# Editing a nanobody against a PRC-barrel protein

The target is a PRC-barrel domain-containing protein from Bacteria division Kazan-3B-28.

Target sequence: MLKAISEVVGSRLVDLDKSQTIGEVVNWVVNPDDRRLSAVVVRVAGLFGKTMVVTTTDIIEYGPRMVVVKNQLSVVAPEEVAGMPKLLRSKFRLIGGRVETKSGRSLGQIEDIMFETTDSSLQKFYVKPSLLGLATRPDVIIGIDKVVRIEPRRIIVNDETGEPIAPAQTVTARV

Starting nanobody, numbered sequentially along the chain: QVQLQESGGGLVQPGGSLRLSCAASGTSFSIRLLGWYRQAPGKERELVASILFSNSTYYAESVEGRFTISRDNVKNTLYLQMNSLKPEDTAMYYCRDGFTESWGQGTQVTVSS

Computed backbone of the complex, before any changes:
């Protein structure tokens, strides 16, 4: 199932074994090399100021405004997950980030990202054109297949990705 | 808020069966995280069974193969079919919606000869 990352941030973190809320999702972690969500960053009561994570492999399900884990053992310090401290130090902040072609042409800013919940893979970028929010410009949908590189504050896309219509995913009669 | 009402508990002999029901008043039962939990005297409350948004089910190891969780989204009702009951299944049983932080009164199940 496709889910928007914006729906995940602010979700309750729910412990299934005890049927209780144990925290809140406050951010997410991407691995730019495999193009997947690696974890969510959570705030847990009593651990104020500490960065804690839940890896996507420990997420049982994404519900409406909730992320379900089996129990509190799924909430770990980043140092307990291989590679997680490095990903966190990269300070990825893709929502609001720039979309640029390889040749440097700007396509706008990332408004939201869709991912596949079964494998955590990034699928689509919803891009708002850079013109001061004028309603005359529709959002652009860019498939992950057009992305050359994911960087902390931008994505780089193929040069032909500047045409007004994102390929395939906006047509109703194809595929 | 959704209000949950458990029913169907009682006294049964070992090897017997019961069907617990949980009626919800309110809306949107179909978009909720649902489960049955139980608490025996002197023990912590524990998960018995859960239905996730995808309709995937989880069962505690102690009840797998004997209990069946199900829901009827039209009737807004959660069920727990309990077969092959054992004395160790004796507990107060609670249904739970993952959105609420409060517990209901529960329904008592007593398995005794």
């Amino acid at each position: 199932m496709l889910k928007a990352i914006s729906e995940v941030v602010g979700s309750r973190l729910v412990d299934l074994d005890k049927s209780q809320t144990i925290g809140e999702v406050v951010n997410w972690v991407v691995n730019p090399d495999d193009r997947r969500l690696s974890a969510v960053v959570v705030r847990v009561a009593g651990l104020f100021g500490k960065t804690m994570v839940v890896t996507t492999t420990d997420i049982i399900e994404y519900g409406p405004r909730m992320v379900v884990v089996k129990n509190q053992l799924s909430v770990v310090a980043p140092e307990e997950v291989a590679g997680m401290p490095k990903l966190l130090r990269s300070k990825f902040r893709l929502i609001g980030g720039r979309v640029e072609t390889k040749s440097g042409r700007s396509l706008g800013q990332i408004e939201d990202i869709m991912f596949e919940t079964t494998d955590s893979s990034l699928q689509k970028f919803y891009v708002k054109p850079s013109l001061l929010g004028l309603a005359t410009r529709p959002d652009v949908i860019i498939g992950i297949d057009k992305v050359v590189r994911i960087e902390p504050r931008r994505i780089i896309v193929n040069d032909e990705t500047g045409e007004p219509i994102a390929p395939a995913q906006t047509v109703t009669a194809r595929v | 808020q959704v209000q949950l009402q458990e029913s169907g508990g009682g006294l049964v002999q070992p090897g017997g069966s019961l069907r617990l029901s949980c009626a919800a008043s309110g809306t949107s039962f179909s978009i909720r995280l649902l489960g049955w939990y139980r608490q025996a005297p002197g023990k912590e409350r524990e998960l018995v069974a859960s239905i996730l948004f995808s309709n995937s089910t989880y069962y505690a190891e102690s009840v797998e193969g004997r209990f069946t969780i199900s829901r009827d989204n039209v009737k807004n009702t959660l069920y727990l079919q309990m077969n092959s009951l054992k004395p160790e299944d004796t507990a107060m049983y609670y249904c739970r919606d993952g959105f609420t932080e409060s517990w209901g009164q529960g329904t008592q199940v007593t398995v005794s000869s």

Every structure and binding effect described here is a computational prediction, not a measurement.

## S50A+F99Q

What happens when the starting binder takes S50A in CDR2 and F99Q in CDR3?

The pair is predicted to boost binding. Like the serine it replaces, A50 only grazes target L16, though it no longer brings a hydroxyl near that nonpolar side chain. F99 rests against target M66, whereas the polar Q99 just brushes M66 and R12. Elsewhere, binder Y58 gains a hydrogen bond to target K70 and leaves I60. These contacts do not clearly explain the gain, and neither edit can take the credit alone. Both are carried forward in the baseline, the best design so far.

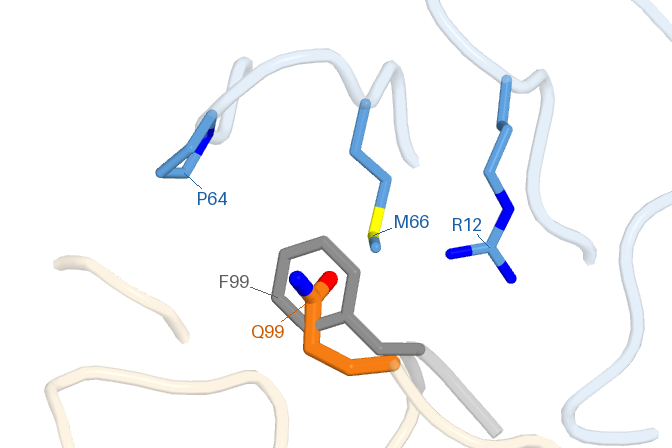
Binder edit F99Q is shown with target R12, P64 and M66, with the old side chain in gray, the new one in orange and target residues in blue. Each close-up shows one of several predicted models, with close polar atoms joined by dashes; the text goes by what most predictions agree on, which may be fewer bonds.

## L33G+S54G

How does the binder respond to L33G in CDR1 together with S54G in CDR2?

The predicted effect is strongly negative, so the baseline stands. L33 lies against target L16 and V68, and glycine keeps no stable contact there. G54 retains the backbone hydrogen bond to target E61 but has no hydroxyl for the side-chain bond. Binder E101 also loses its salt bridge to target R12 and a hydrogen bond to T21. The loss of both hydrophobic and polar contacts probably accounts for the drop.

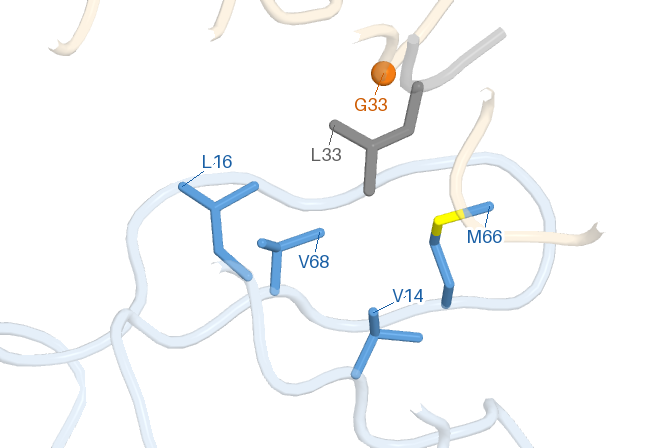
Binder edit L33G is shown with target V14, L16, M66 and V68.

## I31L

What does I31L, a swap between isomers in CDR1, do?

It is predicted to be tolerated, with no real gain, and is not adopted. I31 has no lasting contact with the target, and L31 only skims target P64. Binder Y58 trades its hydrogen bond to target K70 for contact with I60. Position 31 seems too peripheral for this change of shape to matter.

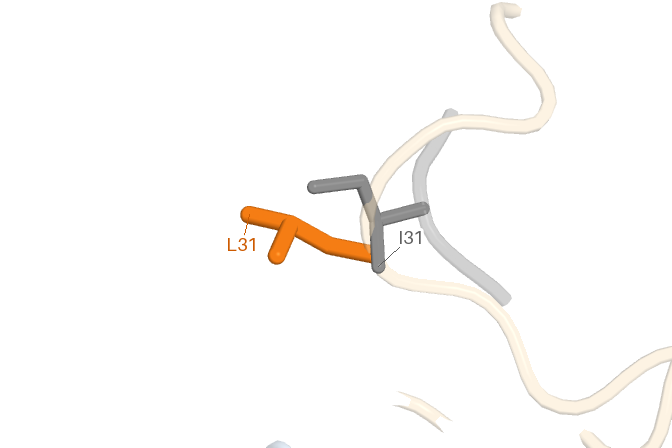
Binder edit I31L is shown, with no target residue near enough to draw.

## I31L+Y58N

What if I31L is combined with Y58N in CDR2?

The calculation favors this variant, and both edits join the baseline. L31 again only skims target P64. N58 does what the tyrosine did, touching target L16 and hydrogen bonding to K70, but with a much smaller side chain. Nearby, binder L47 now meets target D17, A50 settles against L16, and F53 reaches Y62.

Since I31L alone changes little, Y58N is the likely source of the gain, at least alongside L31. Removing the ring may let neighboring residues sit closer to the target.

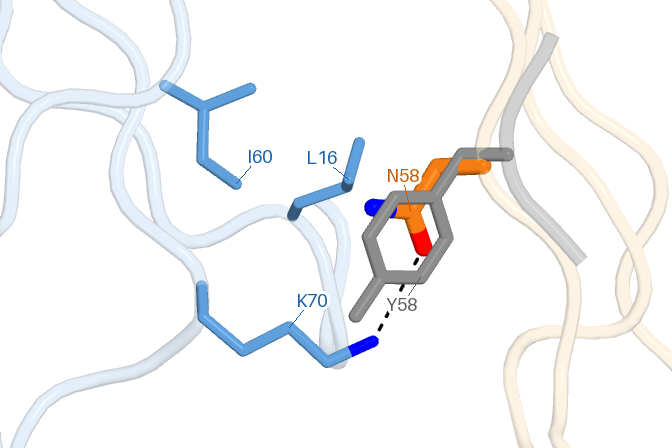
Binder edit Y58N is shown with target L16, I60 and K70.

## S54T

How does the CDR2 edit S54T fare?

Predicted binding is essentially unchanged, and the baseline keeps S54. Threonine preserves both the backbone and side-chain hydrogen bonds to target E61 and also presses against that residue, while binder L52 picks up target V68. The hydroxyl shared by serine and threonine suits a glutamate partner, and the extra methyl group apparently adds little.

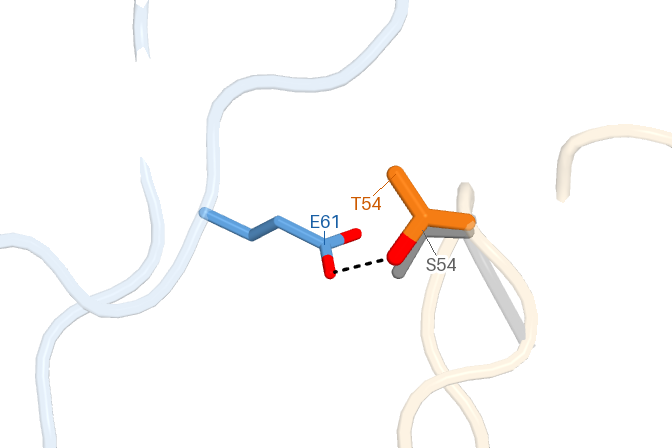
Binder edit S54T is shown with target E61.

## S56F+G98F

What comes of placing phenylalanines in CDR2 and CDR3 with S56F+G98F?

Together they are predicted to diminish binding, and neither is kept. S56 hydrogen bonds to target E61 in the baseline, but F56 finds no stable partner. F98 keeps the glycine's backbone bond to target R12 and adds contacts with V14, L16, S19 and M66. Binder L33 gains target V68 as well.

However, binder F53 leaves target Y62, binder R96 no longer rests against target S19, and binder Q99 loses a backbone bond to target R12. The missing hydroxyl at 56, crowding by the ring at 98, or both could outweigh the new contacts.

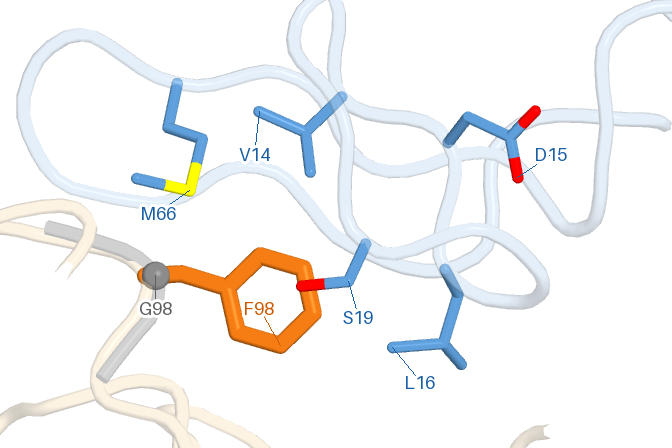
Binder edit G98F is shown with target V14, D15, L16, S19 and M66.

## F53I+S56G

What is the effect of F53I+S56G, both in CDR2?

This variant is disfavored by the calculation, leaving the baseline in place. The F53 ring spreads across target E61, Y62, G63, P64 and M66. Isoleucine keeps the backbone bond to E61 but reaches only E61 and G63, and G56 gives up the serine's bond to E61. Binder A50 also slips off target L16, although binder L33 gains target V68. Either reduced coverage or the lost hydrogen bond could be responsible.

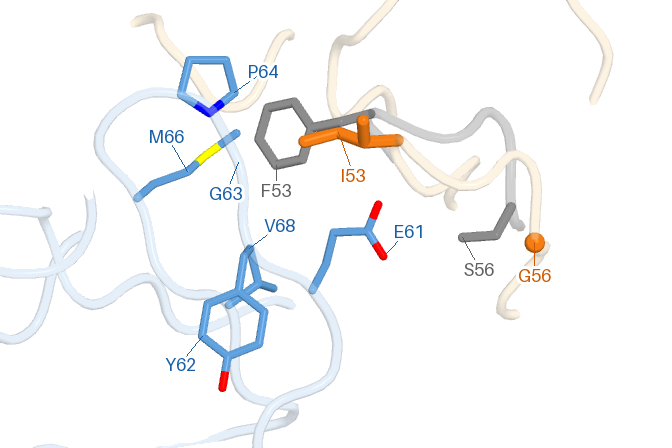
Binder edits F53I+S56G are shown with target E61, Y62, G63, P64, M66 and V68.

## N58Q

What happens when N58Q lengthens this CDR2 amide side chain by a methylene group?

The edit is predicted to be tolerated but brings no advantage, so N58 stays. Q58 still touches target L16, yet the hydrogen bond to K70 disappears, as does the contact between binder L47 and target D17. The K70 bond therefore looks dispensable. Given that tyrosine makes it too, being less bulky than a ring may matter more here.

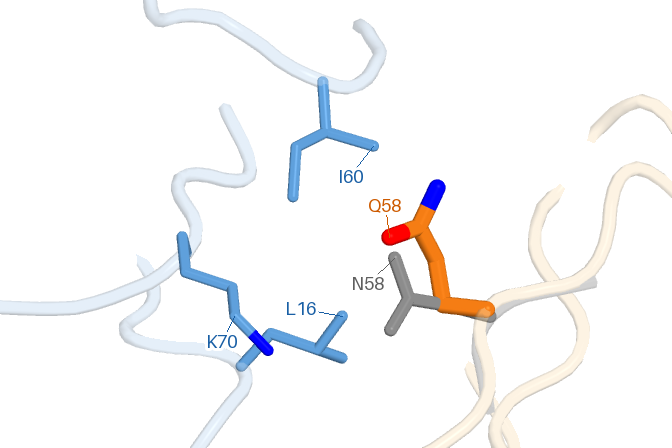
Binder edit N58Q is shown with target L16, I60 and K70.

## L31W

How does L31W, which puts a large ring system in CDR1, compare with the baseline?

The predicted effect is neutral, and L31 remains. Tryptophan lies properly against target P64, which leucine only skims. Aromatic rings often pair well with proline, but this added contact at the edge of the interface seems to be worth little.

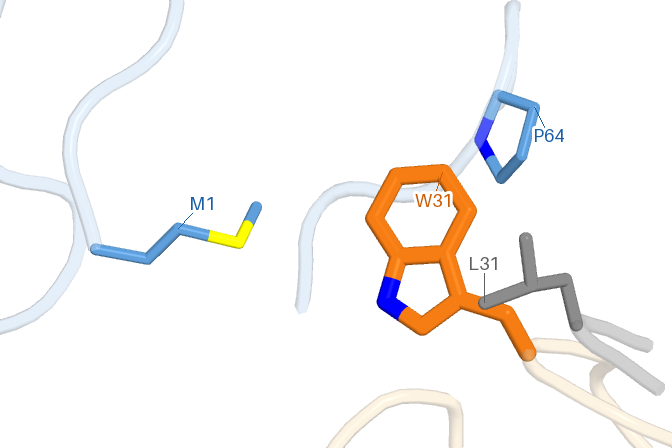
Binder edit L31W is shown with target M1 and P64.

## L31F+F53I

What results from pairing L31F in CDR1 with F53I in CDR2?

The combination is predicted to be damaging and is dropped. F31 loses even the leucine's light touch on target P64. I53 again keeps its backbone bond to target E61 and its contacts with E61 and G63, but misses Y62, P64 and M66. Binder L52 and S56 both let go of target E61. Because position 31 accepts isoleucine, leucine and tryptophan, F53I is the likelier cause, though it is not tested alone.

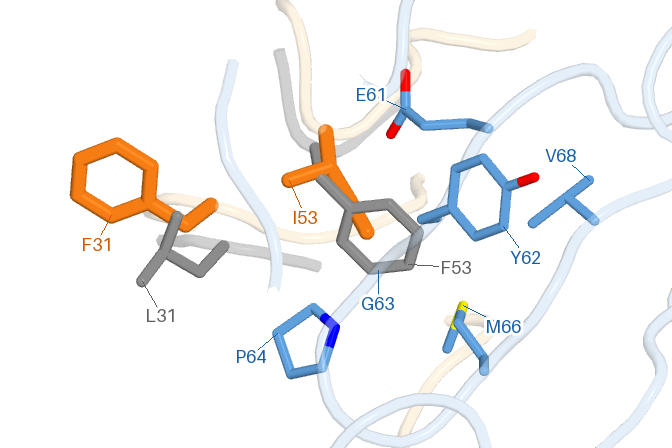
Binder edits L31F+F53I are shown with target E61, Y62, G63, P64, M66 and V68.

## F53R+S56I

How does CDR2 fare with F53R+S56I?

Binding is predicted to diminish sharply, and the baseline is retained. R53 keeps the backbone bond to target E61, touches E61, G63 and P64, and adds a hydrogen bond to the backbone of Y62. It lacks the ring's close contact with Y62 and M66, however. I56 cannot replace the serine's bond to E61, and binder Q99 loses its backbone bond to target R12. A charged, flexible side chain may be a poor match for the nonpolar surface around target P64 and M66, but its share of the loss cannot be separated from that of S56I.

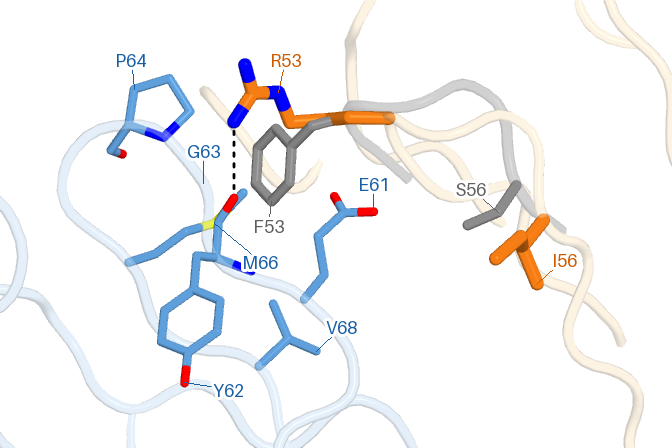
Binder edits F53R+S56I are shown with target E61, Y62, G63, P64, M66 and V68.

## S54G

What does the CDR2 edit S54G do by itself?

Its predicted effect is negative, so serine stays. The backbone bond to target E61 survives, and only the side-chain bond to that residue is lost. Since threonine is tolerated, the hydroxyl appears to be what counts, although glycine may also loosen the loop. The steeper fall with L33G+S54G suggests that removing binder L33 has its own cost, with the caveat that the baselines differ.

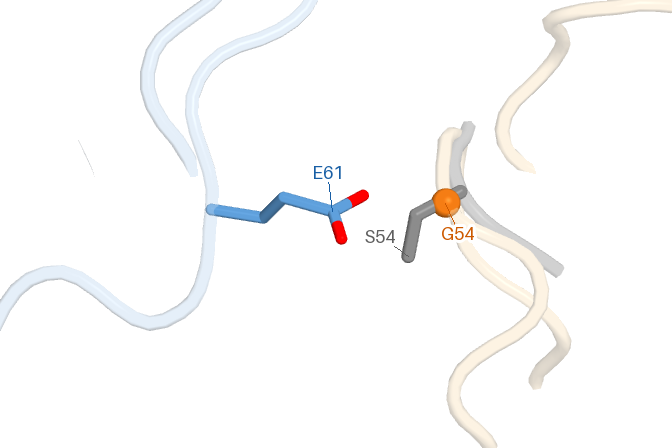
Binder edit S54G is shown with target E61.

## R32H

What follows from R32H in CDR1?

This edit is predicted to be advantageous and enters the baseline. Neither arginine nor histidine holds a stable contact with the target, and the only new contact is between binder L52 and target V68. That contact also appears with S54T, which brings no gain, so the contacts leave this result unexplained. An indirect effect on loop shape or charge is possible.

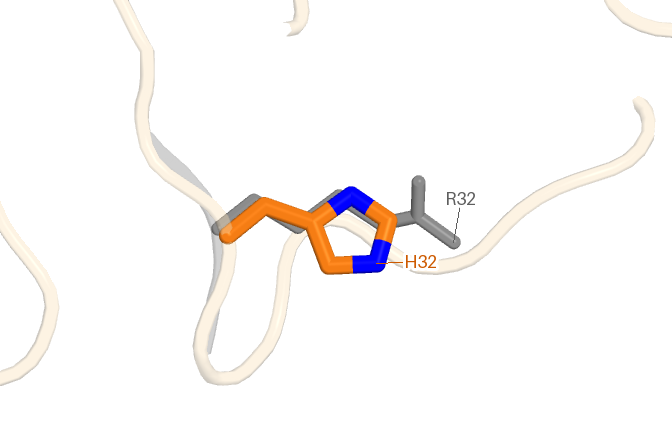
Binder edit R32H is shown, with no target residue near enough to draw.

## A50L

What happens when A50L enlarges a nonpolar side chain in CDR2?

The calculation strongly disfavors it, and A50 is kept. Leucine touches target L16 just as alanine does, and binder Y37 gains a hydrogen bond to target S19. But binder L52 loses target V68, binder S56 loses its bond to target E61, and binder N58 comes away from target L16. The space probably fits only a small residue, with leucine wedging the surrounding CDR2 off the target.

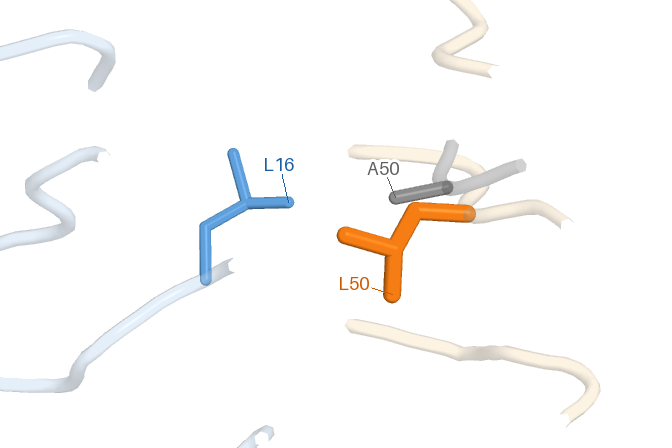
Binder edit A50L is shown with target L16.

## S56P+R96Y

How do S56P in CDR2 and R96Y in CDR3 perform together?

They are predicted to diminish binding, and the baseline is unchanged. P56 rests against target E61 but cannot donate the serine's hydrogen bond. Y96 still lies against target S19 and bonds to its backbone, but lacks the arginine's bond to the S19 side chain. Binder Q99 loses its hold on target R12 and M66, while binder L52 gains target I60. Each edit removes a hydrogen bond, so either may contribute.

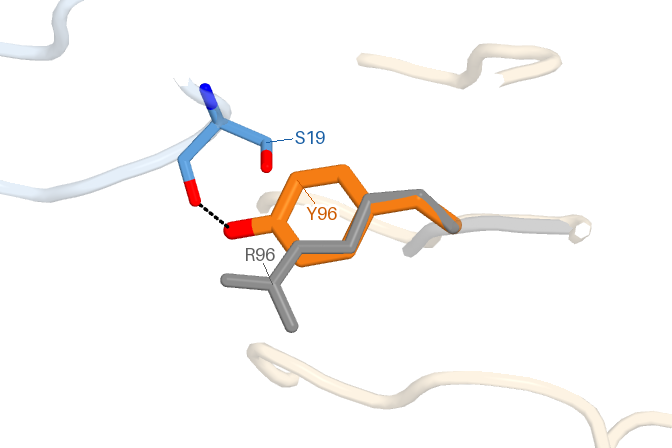
Binder edit R96Y is shown with target S19.

## The final design

The best design overall carries I31L+R32H+S50A+Y58N+F99Q. It is predicted to bind far better than the starting nanobody, and its interface is modelled with confidence.

Final sequence: QVQLQESGGGLVQPGGSLRLSCAASGTSFSLHLLGWYRQAPGKERELVAAILFSNSTNYAESVEGRFTISRDNVKNTLYLQMNSLKPEDTAMYYCRDGQTESWGQGTQVTVSS

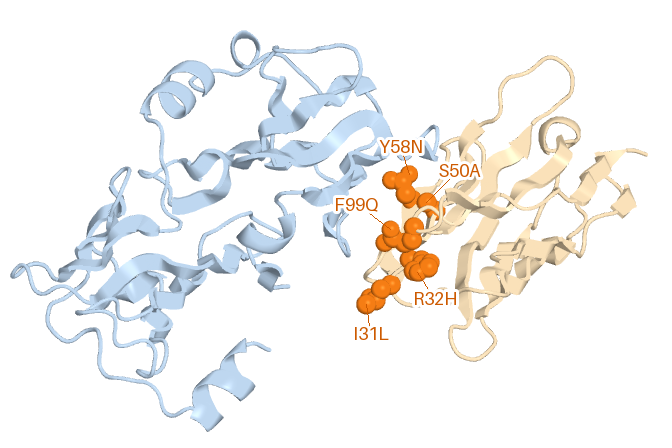
The whole final complex is shown with the target in pale blue, the binder in pale orange and the side chains that differ from the start as orange spheres.

## What this target wants from a binder

Around target L16, the predictions favor a close fit from binder L33, L47, A50 and N58. That means a hydrophobic side chain at 33, a small one at 50, and an amide in preference to tyrosine at 58.

At target E61, they favor backbone hydrogen bonds from binder positions 53 and 54, with serine or threonine at 54. They also appear to favor serine at 56 and a phenylalanine at 53 that covers target E61 through P64, M66 and V68. Every replacement at 53 or 56 is disfavored, although each comes with a second edit.

The modelled interface also holds target S19 with binder Y37, R96 and W103, and target R12 with a salt bridge from binder E101 and backbone bonds from G98 and Q99. Of these binder residues, Y37, E101 and W103 are never varied. Away from the main contacts, position 31 is permissive, and histidine is favored over arginine at 32.

The predictions argue against bulk at binder position 50, glycine at 54 and probably at 33, and edits that add contact in one place while sacrificing established hydrogen bonds.